# Designing a minibinder against a HAD-IB family hydrolase

The target is a HAD-IB family hydrolase from Actinomycetota, possibly one domain of a larger protein.

Target sequence: MNPDAAVSSLQRTSVAAFDVDKTLTTKDCVVPFLREVAGWRWYLGLLSRSVPLTIAVVRRDRDKVKNLVTQAALRGRSATHVEIVAQRFAERVFPAWLRSDTVDRLHWHKAQGHRVVLVSASYRLYLVHLAAQLGCTAVLATECEMTPDGLLTGSLLGENCRGVEKERRLRHYFATEGLTAVNLFAYGDSRGDDHMLAMADHPVRIDHLPVTVAPEMSMQ

Starting binder, 86 residues: MSPEERRAFRAFLKSAAEASGLSPSALEYIDDLDDDEIDDFAEAFEQTLRESGGGGPDAALEAVLQLLKIVYYAQRIDSDDFDDDD

Here is the predicted structure of the unmutated complex.
């Protein structure tokens, strides 16, 4: 069947949106990646930012903490070099850290012809490689700012992809792809996924219990 | 670092954390650090001592405790646990 004909009929497009850390993986990837890039120097970077970091932690200002810990590892480093590290990191950790149950569900979505999209606060730097490993359609994730000269500033480019930002990025993705009627499946494990799950037609909150290969609705 | 040195540094971190009144969650976090994390932490601590000039062991201890707290929250930054009071 010609996919272009299906689009012209205003048919609902199915999209499966997956958080990554603790949803497709058993472990959070952010700090392990920052340590992979900077080693013990990340800790020195944190200490040099200790006053604003302490204030941000006391205030539970998650976005400020995220920016500061990112700066501590990435500021001033060659984006090309960090991208090489990100590729090696992804090749090493994702085979070992993937949850088989949610990965099987992701593959079920692919088998149905659904668009599979990663939507994550994790860094796009390494998530593009996970997406390639899993055959995902798109990656909506936290991005790192770069100077024109190819150095990382250490700041996030835009917002941390968490909470309401996940919903905003998904709606932007739908608009950019010309998708006007979406049947959305969404998978997340934390309150940072609440907005994404609330907008979904088929929300699934991931916990320690395994999910089935096919969604419950498909058995009806 | 040797296994003995790692055990000693981990015990030092736990003793300092307890003396400063850090929560049981923070003490458990120290136990969860792997060998590479302990080595990196120890190297950062040594660099802090060298760079402090005359601050001495008290300033280095204060920096380590501050670092422990920062790293604890950094590891939970995108999780529900970040909002917990510790």
């Amino acid at each position: 069947m010609n996919p272009d004909a299906a689009v012209s009929s205003l048919q609902r497009t199915s999209v499966a949106a997956f958080d990554v850390d603790k949803t497709l993986t058993t472990k959070d990837c952010v700090v392990p990646f920052l340590r992979e890039v900077a080693g013990w120097r990340w800790y020195l970077g944190l200490l040099s930012r200790s006053v604003p970091l302490t204030i941000a932690v006391v205030r539970r200002d998650r976005d400020k903490v995220k920016n500061l810990v990112t700066q501590a590892a990435l500021r001033g480093r060659s984006a090309t070099h960090v991208e090489i590290v990100a590729q090696r990191f992804a090749e090493r950790v994702f085979p070992a850290w993937l949850r088989s149950d949610t990965v099987d569900r992701l593959h079920w979505h692919k088998a149905q012809g659904h668009r599979v999209v990663l939507v994550s606060a994790s860094y796009r730097l390494y998530l593009v490689h996970l997406a390639a490993q899993l055959g995902c359609t798109a990656v909506l994730a936290t991005e790192c700012e770069m100077t024109p000269d190819g150095l990382l500033t250490g700041s996030l480019l835009g917002e941390n992809c968490r909470g309401v930002e996940k919903e905003r990025r998904l709606r932007h993705y739908f608009a950019t792809e010309g998708l006007t009627a979406v049947n959305l499946f969404a998978y997340g494990d934390s309150r940072g996924d609440d907005h994404m799950l609330a907008m979904a037609d088929h929300p699934v909150r991931i916990d320690h219990l395994p999910v089935t290969v096919a969604p419950e609705m498909s058995m009806q | 670092m040797s296994p003995e040195e790692r055990r000693a540094f981990r015990a030092f971190l736990k003793s300092a954390a307890e003396a400063s009144g850090l929560s049981p969650s923070a003490l458990e976090y120290i136990d969860d650090l792997d060998d590479d994390e302990i080595d990196d932490f120890a190297e950062a601590f040594e660099q802090t001592l060298r760079e402090s000039g005359g601050g001495g062991p008290d300033a280095a201890l204060e920096a380590v405790l501050q670092l422990l707290k920062i790293v604890y929250y950094a590891q939970r930054i995108d999780s529900d646990d970040f909002d917990d009071d510790d």

The site on the target combines a largely hydrophobic helical surface, running from Trp40 to Val57, with a basic region that includes Arg60, Arg62, Lys66 and Arg191. The binder covers it with helices 3 and 4, followed by a loop and the short helix 5 in its acidic tail.

All structures and binding changes here are computed predictions, not measurements. Each mutant is built on the best design so far, called the reference, and compared with it. Substitutions always refer to the binder.

## Leu67→Phe + Asp85→Phe

This pair is predicted to destabilize the complex severely. Leu67, in helix 4, lies against the target's Tyr43, Leu46 and Leu47, whereas phenylalanine keeps only Leu47. In the tail, Phe85 retains a backbone hydrogen bond to the target's Arg60 but cannot form the aspartate's salt bridge. A rigid ring may fit poorly where branched leucine sat, though either change could contribute. The starting design remains the reference.

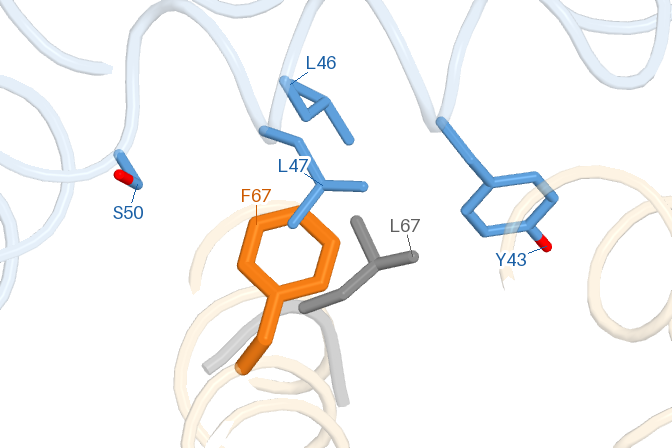
Leu67→Phe beside the target's Tyr43, Leu46 and Leu47, with the old side chain in gray, the new in orange and target residues in blue. Only one of the repeated predictions is pictured each time, with dashes for its possible hydrogen bonds; the description keeps to bonds found in a majority of the models.

## Glu43→Asn + Asp85→Asn

With these substitutions, the binder is expected to bind about as strongly as before. Asn43, in helix 3, rests on the target's Trp40 as glutamate did. Asn85 gives up the salt bridge and only grazes the target's Arg60. That bridge therefore seems dispensable, which casts more suspicion on Leu67→Phe in the previous mutant. Neither substitution is kept.

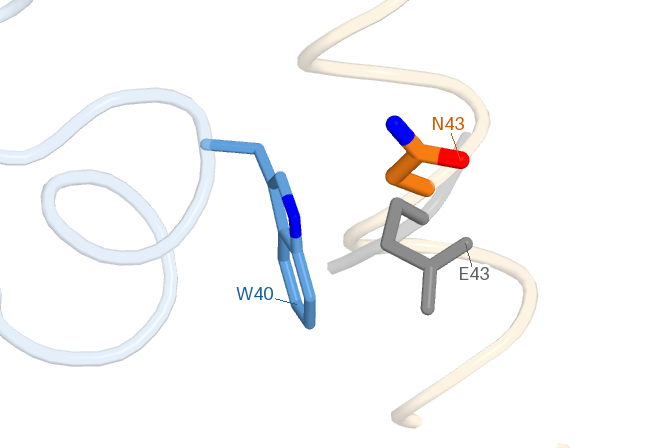
Glu43→Asn next to the target's Trp40.

## Glu43→Lys + Gln47→His

In this variant, the binder's predicted hold on the target is stronger. Both helix 3 positions keep their partners: Lys43 meets the target's Trp40, and His47 meets its Trp40 and Leu44. Lysine can lay its chain and positive charge against an indole, and histidine offers a flat ring for packing. These are plausible reasons, but the contacts do not explain the gain or divide the credit. This mutant becomes the reference.

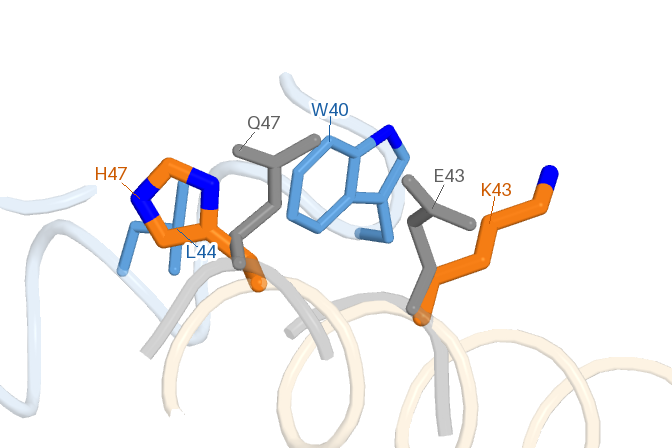
Glu43→Lys and Gln47→His with the target's Trp40 and Leu44.

## Ile70→Val + Asp78→Arg

These substitutions strongly disfavor binding in the model. Val70, in helix 4, still touches the target's Leu46, Ser50 and Leu53, with one carbon fewer. The loop residue Asp78 had a salt bridge to the target's Lys66, a hydrogen bond to Asn160 and contact with Ala121. Arginine exchanges them all for a salt bridge to the target's Asp28. Reversing the charge beside a lysine may be costly, as may thinner hydrophobic packing. The reference stands.

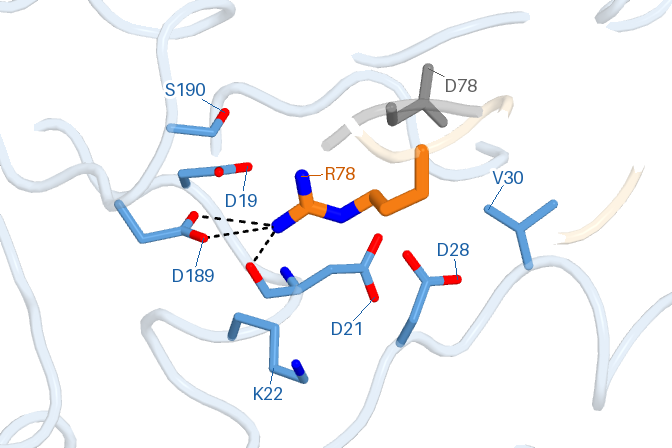
Asp78→Arg among target residues including Asp19, Asp21, Lys22 and Asp28.

## Ile77→Met + Asp86→Glu

When this pair is introduced, the modelled complex is about as tight as before. Met77, in the loop after helix 4, keeps isoleucine's contacts with the target's Val65 and Lys66 and its backbone hydrogen bond to Arg62. It also reaches the target's Val30 and Val69, without evident benefit. Residue 86 has no lasting contact in either form. The pair is not retained.

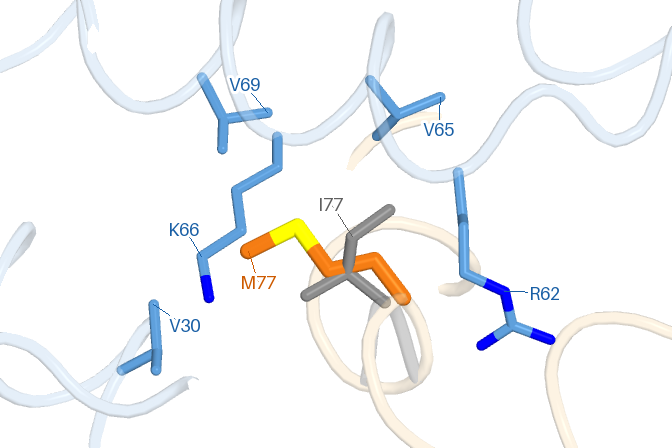
Ile77→Met with the target's Val30, Arg62, Val65, Lys66 and Val69.

## Tyr73→Ala + Gln75→Ser

This pair leaves the predicted stability of the complex essentially unchanged. Both substitutions shorten side chains in helix 4. Ala73 still meets the target's Val57 but no longer reaches Arg60, and Ser75 only brushes the target's Asp28 and Val31, where glutamine sat against Val31. The lost contacts apparently contribute little. The reference is unchanged.

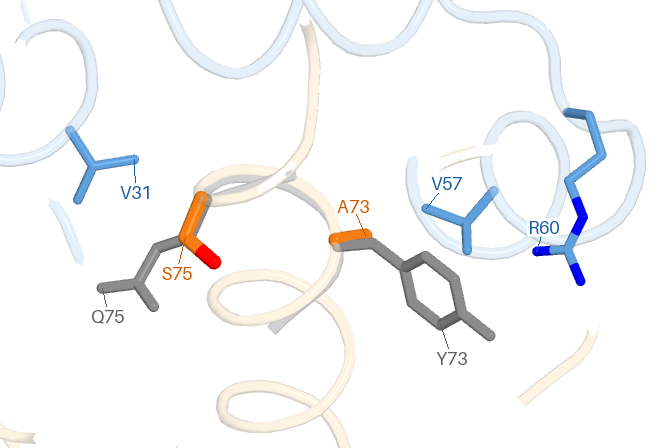
Tyr73→Ala and Gln75→Ser near the target's Val31, Val57 and Arg60.

## Ala63→Trp + Phe82→Trp

Edited this way, the binder is predicted to bind far less strongly. Ala63, in helix 4, scarcely reaches the target's Leu47, and tryptophan presses against it. Phe82, in helix 5, nestles among the target's Arg60, Asp61, Arg62 and Val65; Trp82 loses Asp61 and the backbone hydrogen bond to Arg60. The added bulk may disturb the fit, but this mutant cannot show at which position. Both are discarded.

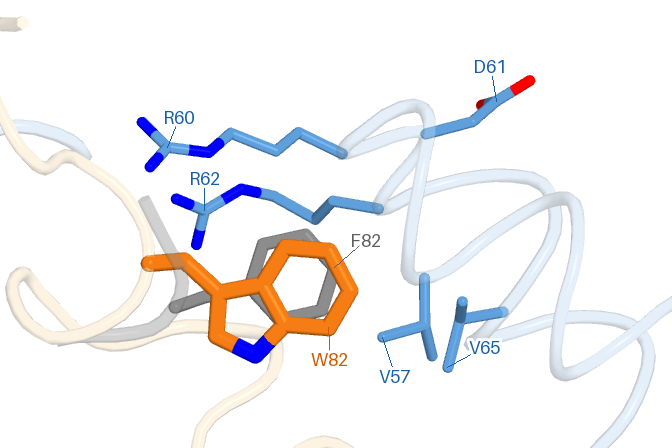
Phe82→Trp with the target's Val57, Arg60, Asp61, Arg62 and Val65.

## Ser79→Pro + Asp83→Glu

Here the binder's computed hold is much weaker. Ser79, in the loop, makes a backbone hydrogen bond to the target's Arg62. Proline, which has no amide hydrogen and restricts the backbone, loses that bond and meets the target's Arg162. Glu83, in helix 5, keeps aspartate's salt bridge to the target's Arg191, but its bridge to Arg62 gives way to a backbone hydrogen bond.

The binder's Asp80 also ends up near the target's Asp19 and Asp21. A displaced tail that brings like charges together could explain the loss, and the reference stays.

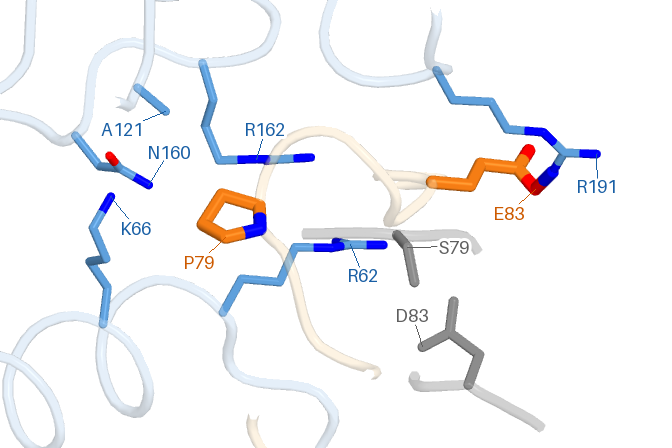
Ser79→Pro and Asp83→Glu near the target's Arg62, Arg162 and Arg191, with the old binder laid onto the new pose.

## Ile70→Val + Asp80→Pro

This combination is predicted to disfavor binding heavily. Asp80, in helix 5, lies against the target's Ser190 and Arg191, holding the arginine through hydrogen bonds and a salt bridge. Proline barely reaches Ser190, and the binder shifts in the site, with Val70 meeting the target's Leu47 in place of Leu53. The lost polar anchor is a likely cause, but Ile70→Val has now appeared in two large losses and may share the blame. Neither is adopted.

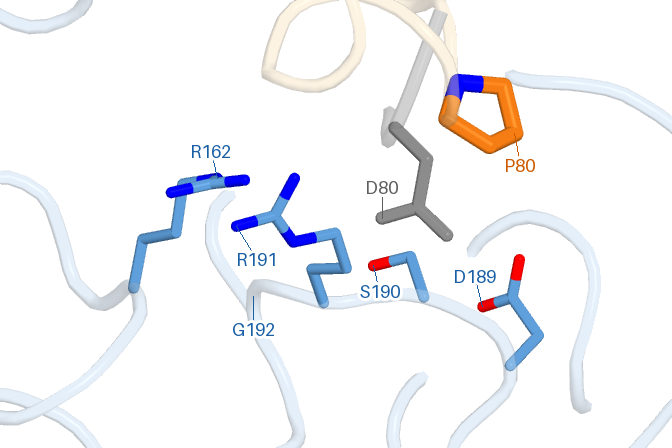
Asp80→Pro beside the target's Asp189, Ser190, Arg191 and Gly192.

## Asp40→Phe + Phe82→Asp

With these substitutions in place, the modelled complex is far weaker. Phe40, in helix 3, touches the target's Arg35, Trp40, Trp42 and Tyr43, but lacks aspartate's salt bridge to Arg35, which the binder's Glu37 takes up. Asp82 only skims the target's Arg60 and Arg62 and leaves Val65 altogether. Despite the nearby positive charge, this spot seems to suit a ring that can lie along the arginine chains, although position 40 may also matter. The reference is retained.

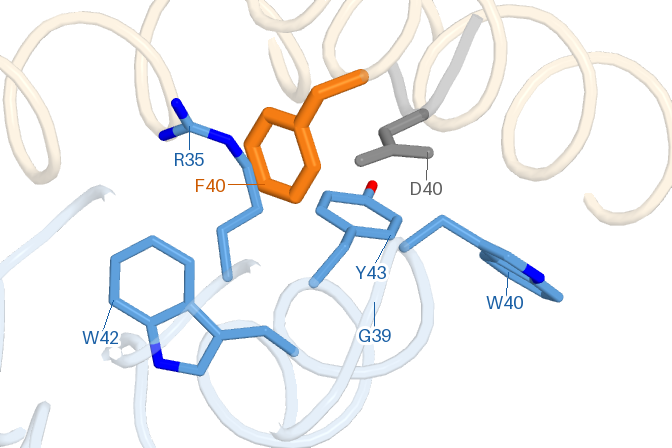
Asp40→Phe with the target's Arg35, Gly39, Trp40, Trp42 and Tyr43.

## Glu37→Lys + Asp78→Glu

The predicted stability of the complex is little changed by this pair. Glu37, in helix 3, leans on the target's Arg35, while lysine leaves it and just grazes the target's Tyr43. Glu78 loses the hydrogen bond to the target's Asn160 but preserves the Lys66 salt bridge and the Ala121 contact. Charge may thus matter more than exact length at position 78. Nothing is carried forward.

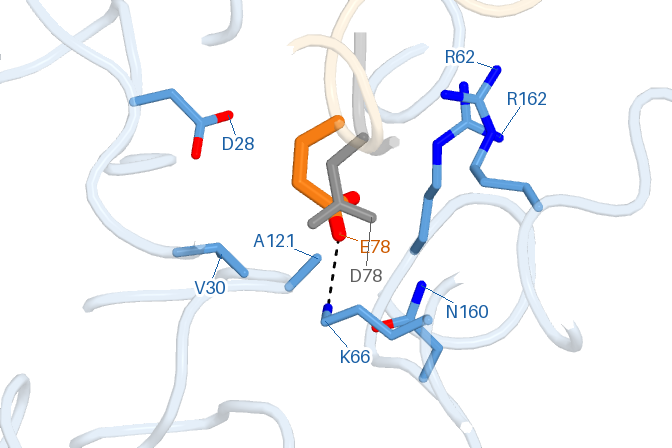
Asp78→Glu with the target's Lys66, Ala121, Asn160 and Arg162.

## Lys43→Met + Ala74→Leu

With these changes, the binder is expected to bind much less strongly. Met43 stays on the target's Trp40, without lysine's charge. Ala74, in helix 4, lightly touches the target's Val31, Trp42 and Val69, and leucine packs against the last two. Meanwhile the binder's Asp78 loses the target's Ala121 and Asn160. Leucine may be crowding the interface and displacing the loop, though its effect is not separated from methionine's. The reference holds.

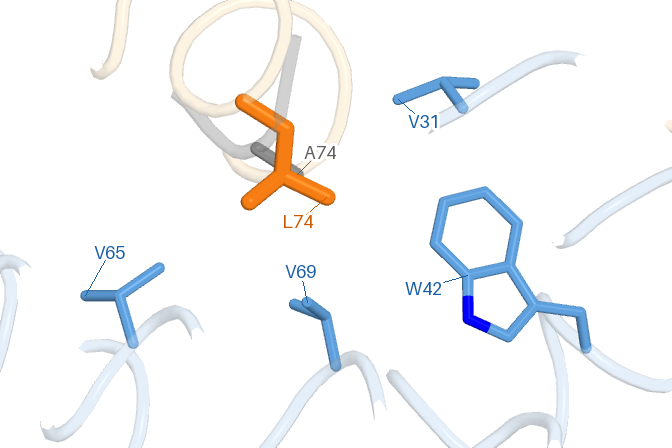
Ala74→Leu among the target's Val31, Trp42, Val65 and Val69.

## Asp40→Gln + Lys43→Arg

In this variant, the predicted hold on the target is weaker. Gln40 remains against the target's Trp40 and Tyr43 and adds Gly39, but forfeits the Arg35 salt bridge. The binder's Glu37 again takes over that bridge, while its Asp36 loses a backbone hydrogen bond to the same arginine. Arg43 keeps lysine's charge and its contact with the target's Trp40, so removing the acid at 40 is the likelier cause. The pair is dropped.

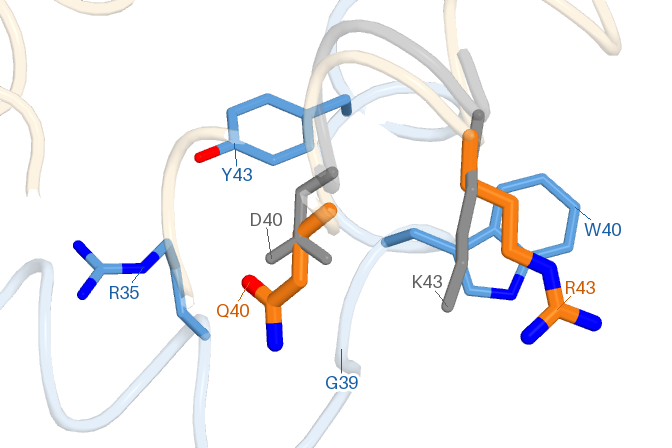
Asp40→Gln and Lys43→Arg with the target's Arg35, Gly39, Trp40 and Tyr43.

## Ile70→Phe + Phe82→Trp

These substitutions have a roughly neutral influence on predicted binding. Phe70 covers the target's Leu46, Ser50 and Leu53, as isoleucine did. Trp82 again loses the target's Asp61, but this time keeps the backbone hydrogen bond to Arg60. Both positions appear to accept a larger aromatic residue, which points toward Ala63→Trp as the problem in the earlier Trp82 mutant. The reference stays.

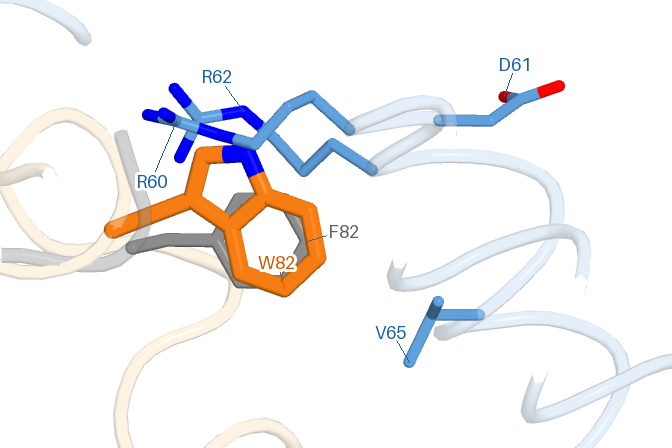
Phe82→Trp with the target's Arg60, Asp61, Arg62 and Val65.

## Asp36→Glu + Asp78→Glu

When these are introduced, the computed complex is about as tight as the reference. Glu36, in helix 3, loses aspartate's backbone hydrogen bond to the target's Arg35 and hardly touches it. Glu78 forms salt bridges to the target's Lys66 and Arg162 and keeps Ala121, while giving up Asn160. Once more, either acid seems to serve at 78. Neither change is kept.

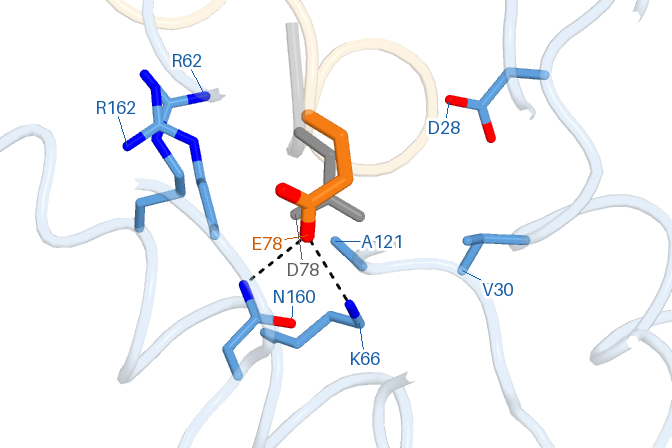
Asp78→Glu with the target's Lys66, Ala121, Asn160 and Arg162.

## Phe41→Tyr + Gln66→Trp

This pair is predicted to stabilize the complex. Tyr41, in helix 3, lies on the target's Tyr43 just as phenylalanine did. Gln66, in helix 4, touched the target's Ser50 and hydrogen-bonded to Thr54. Tryptophan keeps both interactions and spreads over the target's Leu46, Leu47 and Leu53, while the binder's Ile70 trades Ser50 for Val57 on the target.

An indole suits this spot because it can cover leucines while still donating a hydrogen bond. That probably explains the gain, though Tyr41 is not tested separately. This mutant becomes the reference.

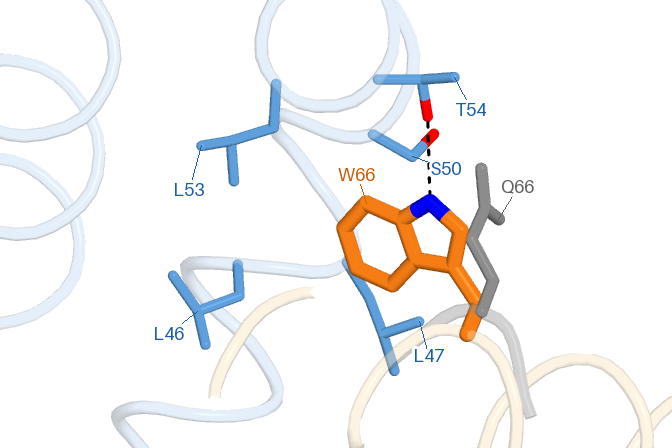
Gln66→Trp against the target's Leu46, Leu47, Ser50, Leu53 and Thr54.

## Leu49→Tyr + Ile77→Met

So edited, the binder is expected to bind about as strongly as the reference. Position 49, in helix 3, makes no persistent contact with either side chain. Met77 again adds the target's Val30 and Val69, while the binder's Ile70 loses the target's Val57. Wider contact brings no net gain, and the pair is set aside.

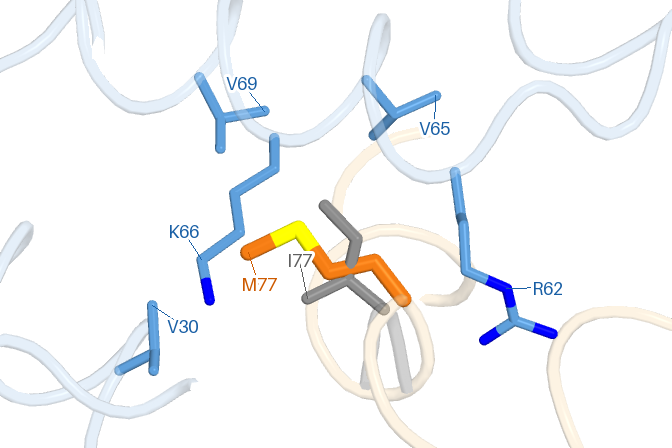
Ile77→Met with the target's Val30, Arg62, Val65, Lys66 and Val69.

## Pro57→Ser + Ile77→Met

The modelled hold of this variant is essentially unchanged. Residue 57, in helix 4, has no stable target contact as proline or serine. Met77 keeps its backbone bond to the target's Arg62 and extends to the same valines. With a similar result in each pairing, methionine and isoleucine look interchangeable here. The reference is unchanged.

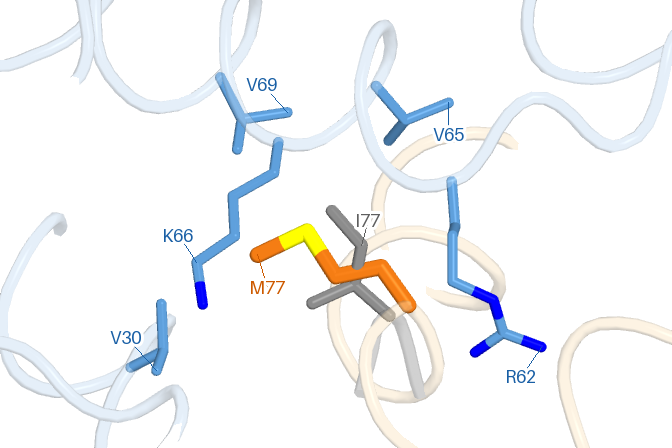
Ile77→Met amid the target's Val30, Val65, Lys66 and Val69.

## The resulting design

The best design carries Phe41→Tyr + Glu43→Lys + Gln47→His + Gln66→Trp. It is predicted to bind far more strongly than the starting binder, and its interface is modelled with confidence.

Final sequence: MSPEERRAFRAFLKSAAEASGLSPSALEYIDDLDDDEIDDYAKAFEHTLRESGGGGPDAALEAVLWLLKIVYYAQRIDSDDFDDDD

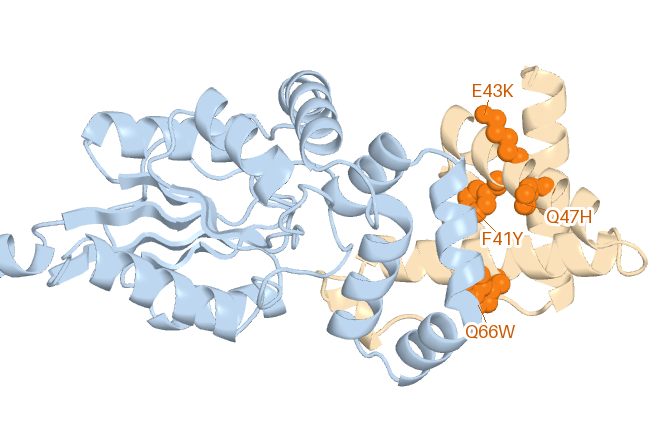
The whole final complex, with the target in pale blue, the binder in pale orange and the side chains that differ from the start as orange spheres.

## What this target wants from a binder

Because the substitutions come in pairs, preferences at single positions are inferences. Over the target's Leu46, Leu47, Leu53 and Val57, the predictions favor well-fitted hydrophobic side chains on the binder: tryptophan at 66, leucine at 67, and isoleucine or phenylalanine at 70. Around the target's Trp40 and Tyr43, they favor binder Lys43 with His47, an aromatic residue at 41, and an aspartate at 40 that also pairs with the target's Arg35.

In the basic region, the predictions favor an acid at binder position 78 for the target's Lys66, and aspartates at 80 and 83 for its Arg191 and Arg62. Isoleucine or methionine at binder position 77 and an aromatic ring at 82 supply the packing against the target's Val65. Binder positions 36, 37, 73, 75 and 85 appear more forgiving.

The changes to avoid are those that accompany predicted losses: bulky residues at binder positions 63 and 74, phenylalanine at 67, valine at 70, proline at 79 or 80, arginine at 78, aspartate at 82, and removal of the acid at 40.